The target was a BON domain-containing protein from an uncultured Caudovirales phage.

Target sequence: MLAKRYALINADGVVVNCIVGALTPQQEQMILAAENSINGATQILGVEADTAMWIGGSYTDGAFIAPPAPEPLPEPLPEVITEPEI

Starting nanobody, numbered sequentially like the target: QVQLQESGGGLVQAGGSLRLSCAASGSISSFDFLGWYRQAPGKQRELVAVIVQGVAIYADSVKGRFTISRDNAKNTVYLQMDSLRPEDTAVYYCNARRFTPTREDYWGQGTQVTVSS

All structures and binding outcomes here were computed; none was measured.

## Step 1

D32V/I57V changed two of the binder's loops. In CDR1, D32 had rested against target M30; in CDR2, I57 had touched target G21, L23 and I31. The variant was predicted to bind better and became the incumbent.

V32 still met M30, while V57 exchanged G21 for target I19, and binder D60 gained contact with target V20. Valine may have fitted this hydrophobic patch more neatly, though either substitution could have supplied the gain.

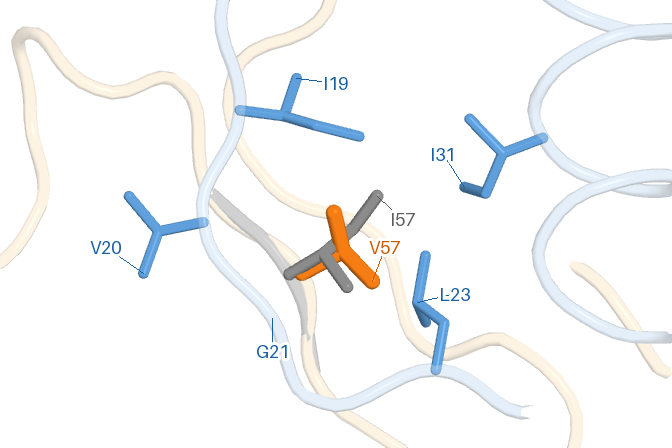
I57V beside target I19, V20, G21, L23 and I31, with the old side chain gray, the new one orange and target residues blue. These views use one predicted model apiece and draw its polar contacts as dashes; the description keeps to bonds found in a majority of the models.

## Step 2

V57L/Y58L replaced the CDR2 valine touching target I19, L23 and I31, along with its neighbor, which made a backbone-to-backbone hydrogen bond with target V20. Predicted binding was far worse, so the incumbent stayed.

L57 kept its contacts and added target G21, and L58 kept the backbone bond. These contacts did not explain the drop; leucine's shape may have suited one or both sites poorly.

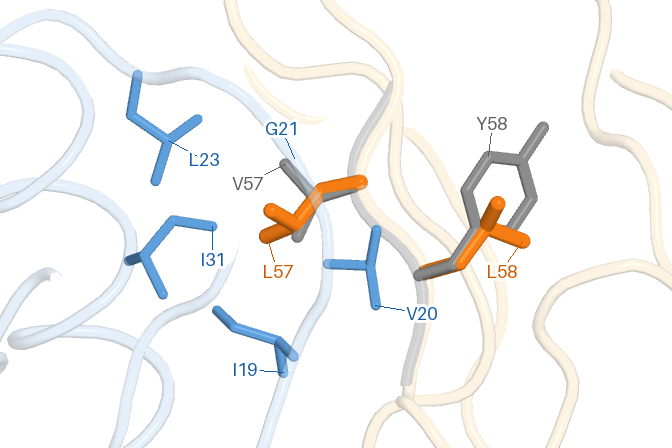
V57L/Y58L with target I19, V20, G21, L23 and I31.

## Step 3

In V32D/F33L/G54D, V32 had touched target M30, F33 had lain against target I31 and A34, and CDR2's G54 had made no lasting contact. This combination was predicted to bind better and was carried forward.

D32 retained M30, L33 met M30 and I31, and D54 made no stable contact. Binder V57 lost I31, and D60 lost target V20. The smaller leucine may have settled more easily against the target helix, but its effect was not isolated.

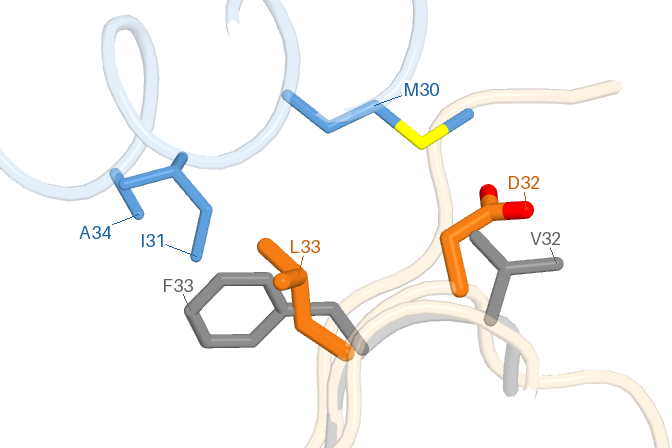
F33L and V32D near target M30, I31 and A34.

## Step 4

D32Y/Y58W/R97V altered all three CDRs. D32 had contacted target M30, Y58 had bonded to the backbone of target V20, and R97 had touched target A34 while hydrogen-bonding to target S37. The result was predicted to bind worse and was set aside.

Y32 and W58 preserved their contacts, but V97 lost its hold, and binder F99 came away from target M30 and A33. A short, nonpolar valine could not replace arginine's reach or hydrogen bond, a plausible source of the loss.

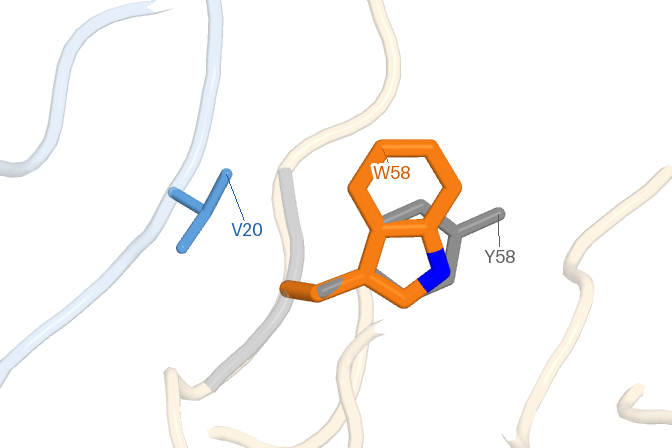
Y58W next to target V20.

## Step 5

Next came D32Q/V55A/A59Q. D32 had touched target M30. In CDR2, V55 had only grazed target A22, L23 and Q27, and A59 had just reached target C18 and I19. The design was predicted to bind better, making it the new incumbent.

Q32 and A55 kept much the same contacts, while Q59 formed a hydrogen bond with target N17. Its longer side chain may have helped secure the target's strand, although the other substitutions could have contributed.

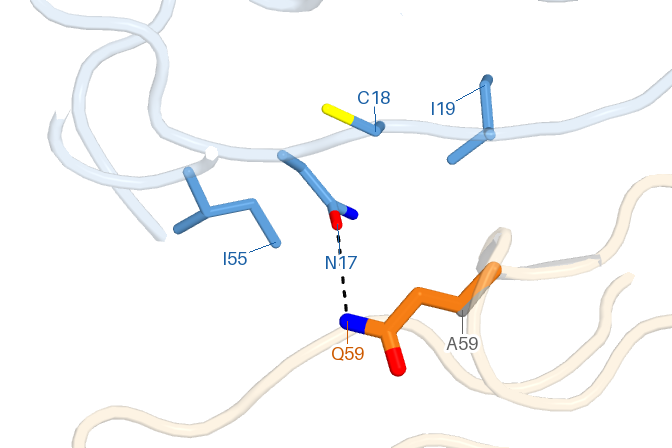
A59Q with target N17, C18, I19 and I55.

## Step 6

Q32I/Q53L/R97I made three polar residues hydrophobic. Q32 and CDR2's Q53 had both touched target M30, with Q53 also hydrogen-bonding to target Q27; R97 had engaged target A34 and S37. The variant was predicted to bind far worse and was dropped.

No reliable binding arrangement emerged, so new contacts could not be read. Losing R97 was a suspect, as in step 4.

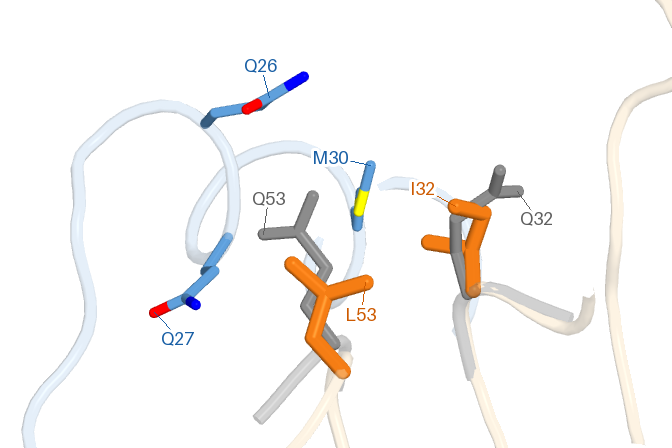
Q53L and Q32I overlaid on the incumbent's pose, near target Q26, Q27 and M30.

## Step 7

V52Y/Q53A/Q59V stayed within CDR2. V52 had nestled against target Q27, M30 and I31, while Q53 and Q59 had hydrogen-bonded to target Q27 and N17, respectively. Far worse binding was predicted, and the incumbent remained.

The nanobody could not be placed with confidence. Tyrosine may have crowded the helix, and neither alanine nor valine could replace a glutamine's side-chain hydrogen bonds.

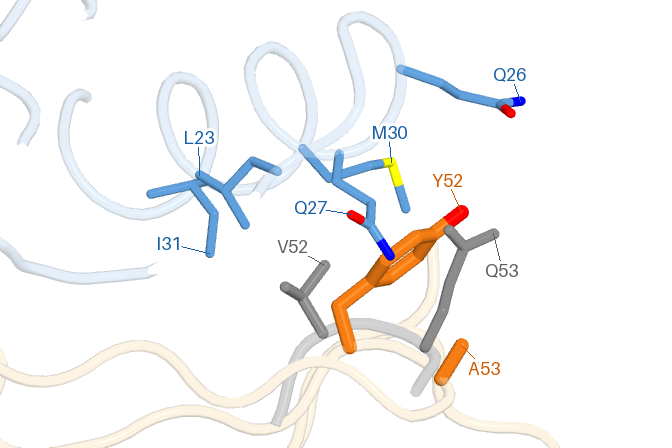
V52Y and Q53A with target L23, Q26, Q27, M30 and I31.

## Step 8

Before D54G/Y58A/Q59D, D54 had brushed target Q27, Y58 had paired with the backbone of target V20, and Q59 had bonded to target N17. The substitutions were predicted to make binding far worse and were not kept.

The nanobody shifted. A58 retained the backbone bond, but G54 lost contact, D59 only skimmed the strand, and binder Q53 lost its bond to Q27. Removing the tyrosine ring or introducing a charge at 59 may have unsettled the loop.

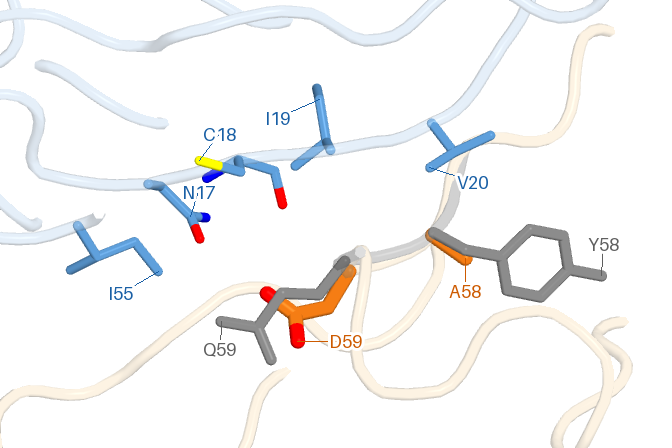
Q59D and Y58A beside target N17, C18, I19, V20 and I55.

## Step 9

V52F/Q59A enlarged the residue facing target Q27, M30 and I31 and shortened the one bonded to target N17. This pair was predicted to bind worse than the incumbent, which was retained.

F52 touched the same three residues, but A59 lost the N17 bond, and binder Q53 lost both Q27 and M30. The ring may have pushed its neighbor away, a cost that a new bond from binder D54 to Q27 apparently did not offset.

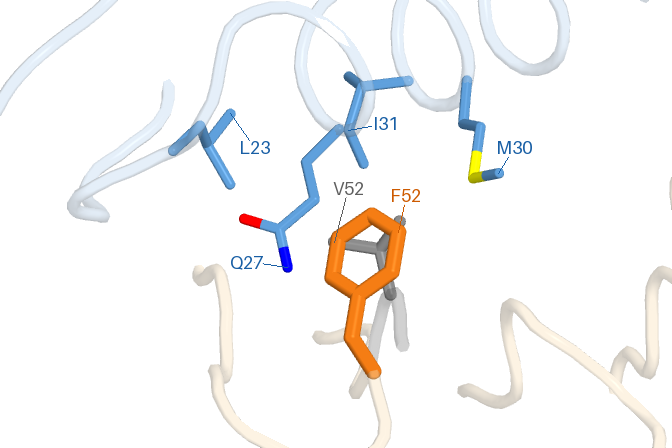
V52F among target L23, Q27, M30 and I31.

## Step 10

V52N/V57Y/Y58F changed both CDR2 valines that touched target I31, plus the tyrosine paired with target V20. The variant was predicted to bind far worse and went no further.

Its position on the target was uncertain. A polar amide at 52 and a bulky ring at 57 may both have been poor matches for this largely hydrophobic surface.

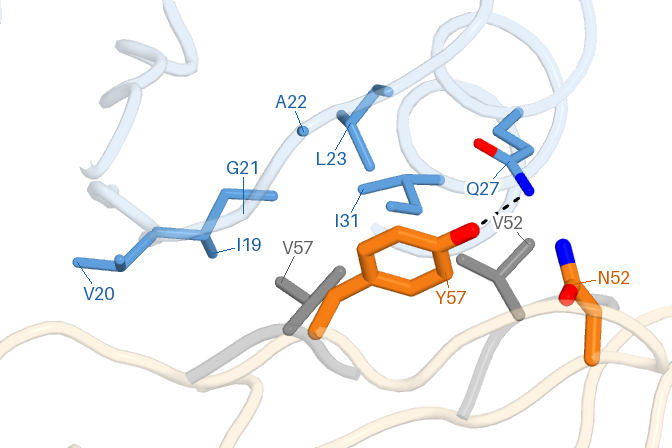
V57Y and V52N with target I19, V20, G21, A22, L23, Q27 and I31.

## Step 11

With V52E/V57W/Q59Y, the substitutions fell on V52 against the target helix, V57 against target I19, L23 and I31, and Q59 at target N17. Binding was predicted to be far worse, leaving the incumbent in place.

No dependable complex was obtained. Burying a charge near target M30 and I31 would probably have been costly, as would fitting tryptophan into a valine's space.

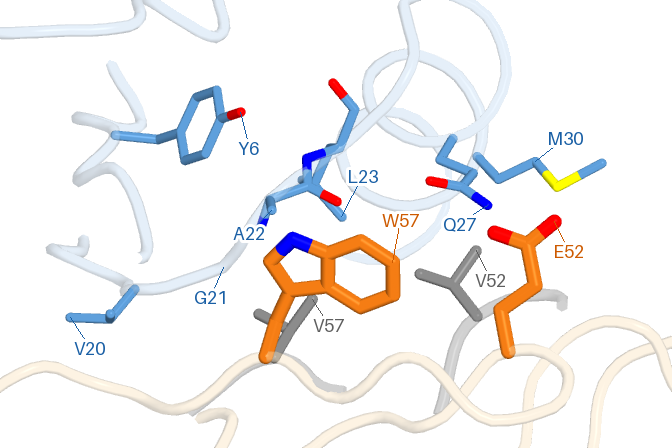
V57W and V52E overlaid on the incumbent's pose, with target Y6, V20, G21, A22, L23, Q27 and M30.

## Step 12

V57D/Q59M/R103W replaced V57 on its hydrophobic patch, Q59 at its bond to target N17, and a CDR3 arginine with no consistent target contact. The design was rejected, as it was predicted to bind far worse.

The binding mode was unresolved. Aspartate seemed the likeliest cause, since target I19, L23 and I31 offered no side chain to compensate for its charge.

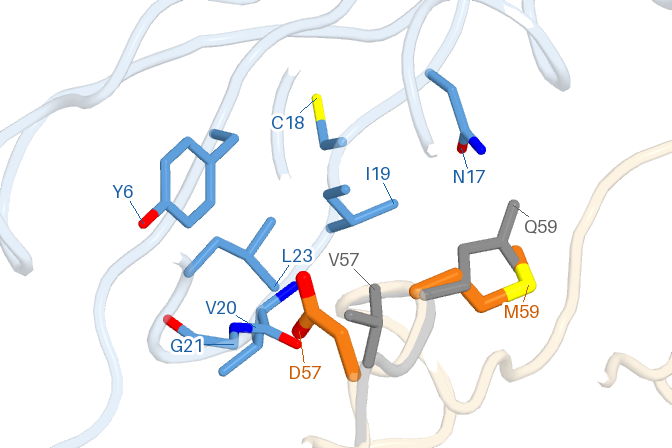
V57D and Q59M overlaid on the incumbent's pose, with target Y6, N17, C18, I19, V20, G21 and L23.

## Step 13

L33A/Q53N/F99Y changed three residues around target M30. L33 had touched the helix lightly, Q53 had met M30 and bonded to target Q27, and CDR3's F99 had covered M30 and target A33. Together they were predicted to bind far worse, and the incumbent held.

Binder A33 lost contact and N53 only grazed Q27 and M30. Y99 stayed on M30 and bonded to its backbone but lost target A33. Shortening two side chains probably removed more than that bond supplied.

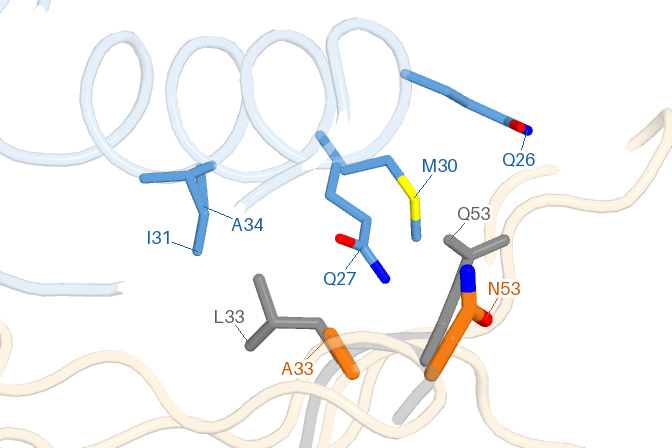
Q53N and L33A near target Q26, Q27, M30, I31 and A34.

## Step 14

In A56V/R97H/F99W, CDR2's A56 had lightly touched target V20 and G21, R97 had engaged target A34 and S37, and F99 had met target M30 and A33. The prediction was for worse binding, so nothing was carried forward.

V56 remained peripheral, H97 lost the S37 bond, and W99 kept only M30. Framework residue Q44 also lost its bond to the backbone of target I38, suggesting a looser hold along the helix.

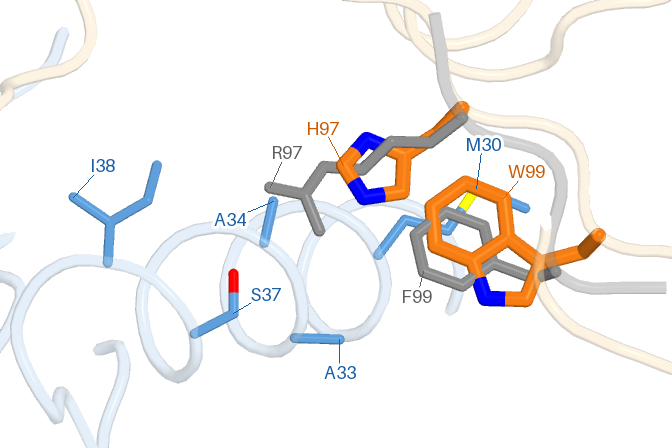
F99W and R97H with target M30, A33, A34, S37 and I38.

## Step 15

Q59I/F99L put aliphatic side chains where Q59 had bonded to target N17 and F99 had touched target M30 and A33. The variant was predicted to bind about as well as the incumbent, which stayed.

I59 leaned against N17, L99 kept M30, and binder L33, Y37 and D60 gained contacts. The N17 hydrogen bond therefore seemed dispensable, perhaps because close packing could compensate.

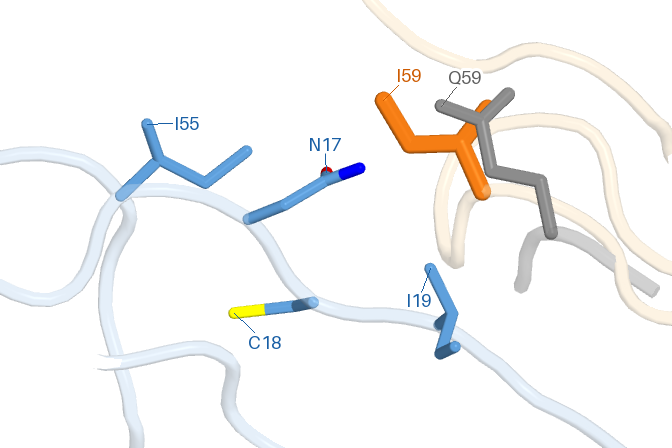
Q59I beside target N17, C18, I19 and I55.

## Step 16

V52W/Q53M/Q59G replaced two CDR2 residues touching target Q27 and M30, and the glutamine bonded to target N17. It was predicted to bind far worse and was discarded.

No trustworthy placement was found. Tryptophan probably overfilled position 52, in keeping with the other aromatic variants there, though none had changed that position alone.

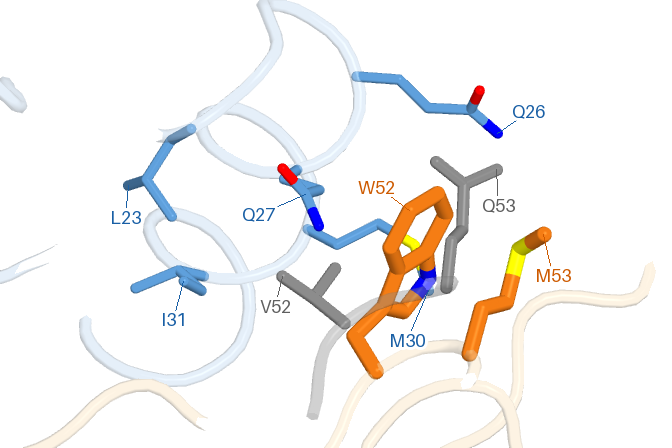
V52W and Q53M with target L23, Q26, Q27, M30 and I31.

## Step 17

Before Q32D/Q53L/D54G, Q32 and Q53 had touched target M30, Q53 had bonded to target Q27, and D54 had skimmed Q27. Predicted binding was essentially unchanged, and the incumbent was kept.

D32 retained M30 and G54 lost contact. L53 spread across target Q26, Q27 and M30, and its backbone bonded to Q27, perhaps compensating for the missing amide. Tolerance of Q53L and D54G here pointed toward the other substitutions in steps 6 and 8.

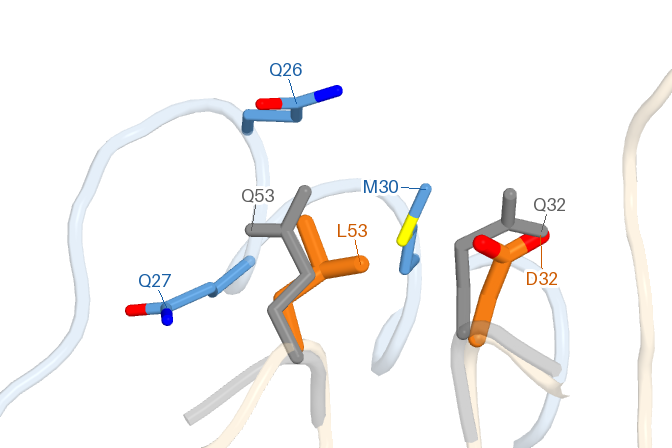
Q53L and Q32D near target Q26, Q27 and M30.

## Step 18

V52P/Q59N/R97H altered V52 against target Q27, M30 and I31, Q59 at target N17, and R97 at target A34 and S37. The combination was predicted to bind far worse and was not adopted.

N59 preserved the N17 bond, but P52 kept only Q27, H97 lost S37, and binder Q53 lost Q27 and M30. Proline may have distorted CDR2 while histidine fell short of arginine's reach.

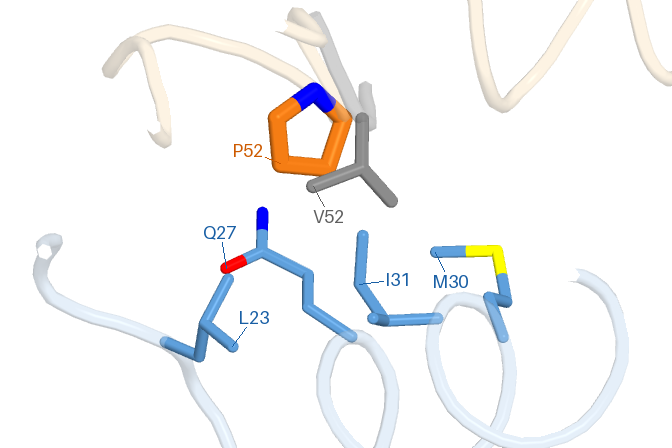
V52P with target L23, Q27, M30 and I31.

## Step 19

V50Q/Q53F/V57A changed three CDR2 residues. V50 had brushed target I31, Q53 had engaged target Q27 and M30, and V57 had touched target I19, L23 and I31. The variant was predicted to bind far worse, so the incumbent stood.

Its placement was too uncertain to interpret. Alanine may have underfilled the hydrophobic patch, while Q50 brought a polar group near I31.

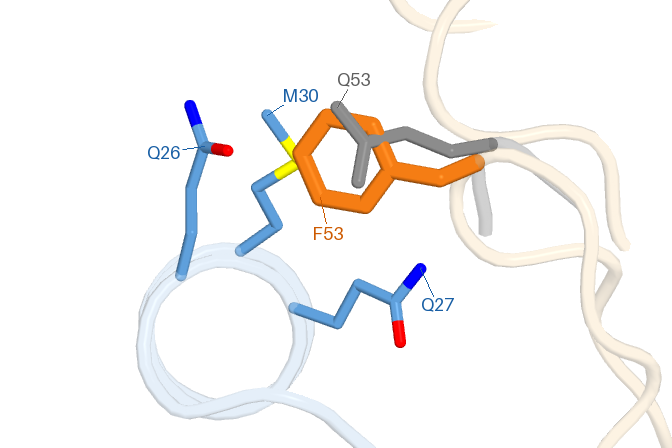
Q53F overlaid on the incumbent's pose, near target Q26, Q27 and M30.

## The resulting design

The best design came from step 5 and carried D32Q/F33L/G54D/V55A/I57V/A59Q relative to the start. It was predicted to bind far better than the starting nanobody, with a confidently modelled interface.

Final sequence: QVQLQESGGGLVQAGGSLRLSCAASGSISSFQLLGWYRQAPGKQRELVAVIVQDAAVYQDSVKGRFTISRDNAKNTVYLQMDSLRPEDTAVYYCNARRFTPTREDYWGQGTQVTVSS

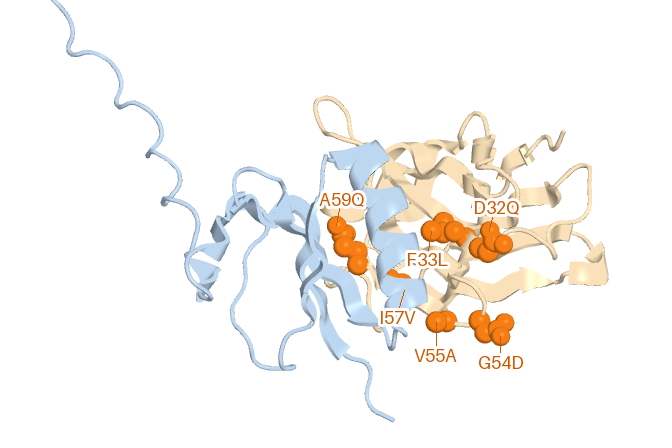
The final complex, with the target pale blue, the binder pale orange and side chains differing from the start as orange spheres.

## What this target wants

The predictions favored a binder that held both the target's N17–G21 strand and its helical surface from Q26 to N39. Along the strand, binder Y58 and D60 made backbone bonds to target V20 and C18, and D60 formed a salt bridge with target R5. Binder Q44, R45, L47 and W107 covered target E35, I38 and N39. These framework residues were never substituted, so their importance was inferred from contacts alone.

Compact, branched hydrophobic side chains were favored at binder 52 and 57, facing target I19, L23, M30 and I31. Every variant that replaced either valine was predicted to bind worse, as was every variant lacking Y58 or R97, whose long side chain reached target S37. All involved several substitutions, so individual blame remained uncertain.

Other binder positions allowed more choice: glutamine or aspartate at 32, glutamine or leucine at 53, and phenylalanine or leucine at 99, all touching target M30. Leucine served at 33, and glutamine or isoleucine suited 59, beside target N17. Overall, the predictions favored keeping Y58 and R97, preserving side-chain reach around target M30, and avoiding aromatic bulk, polar groups or charge at 52 and 57.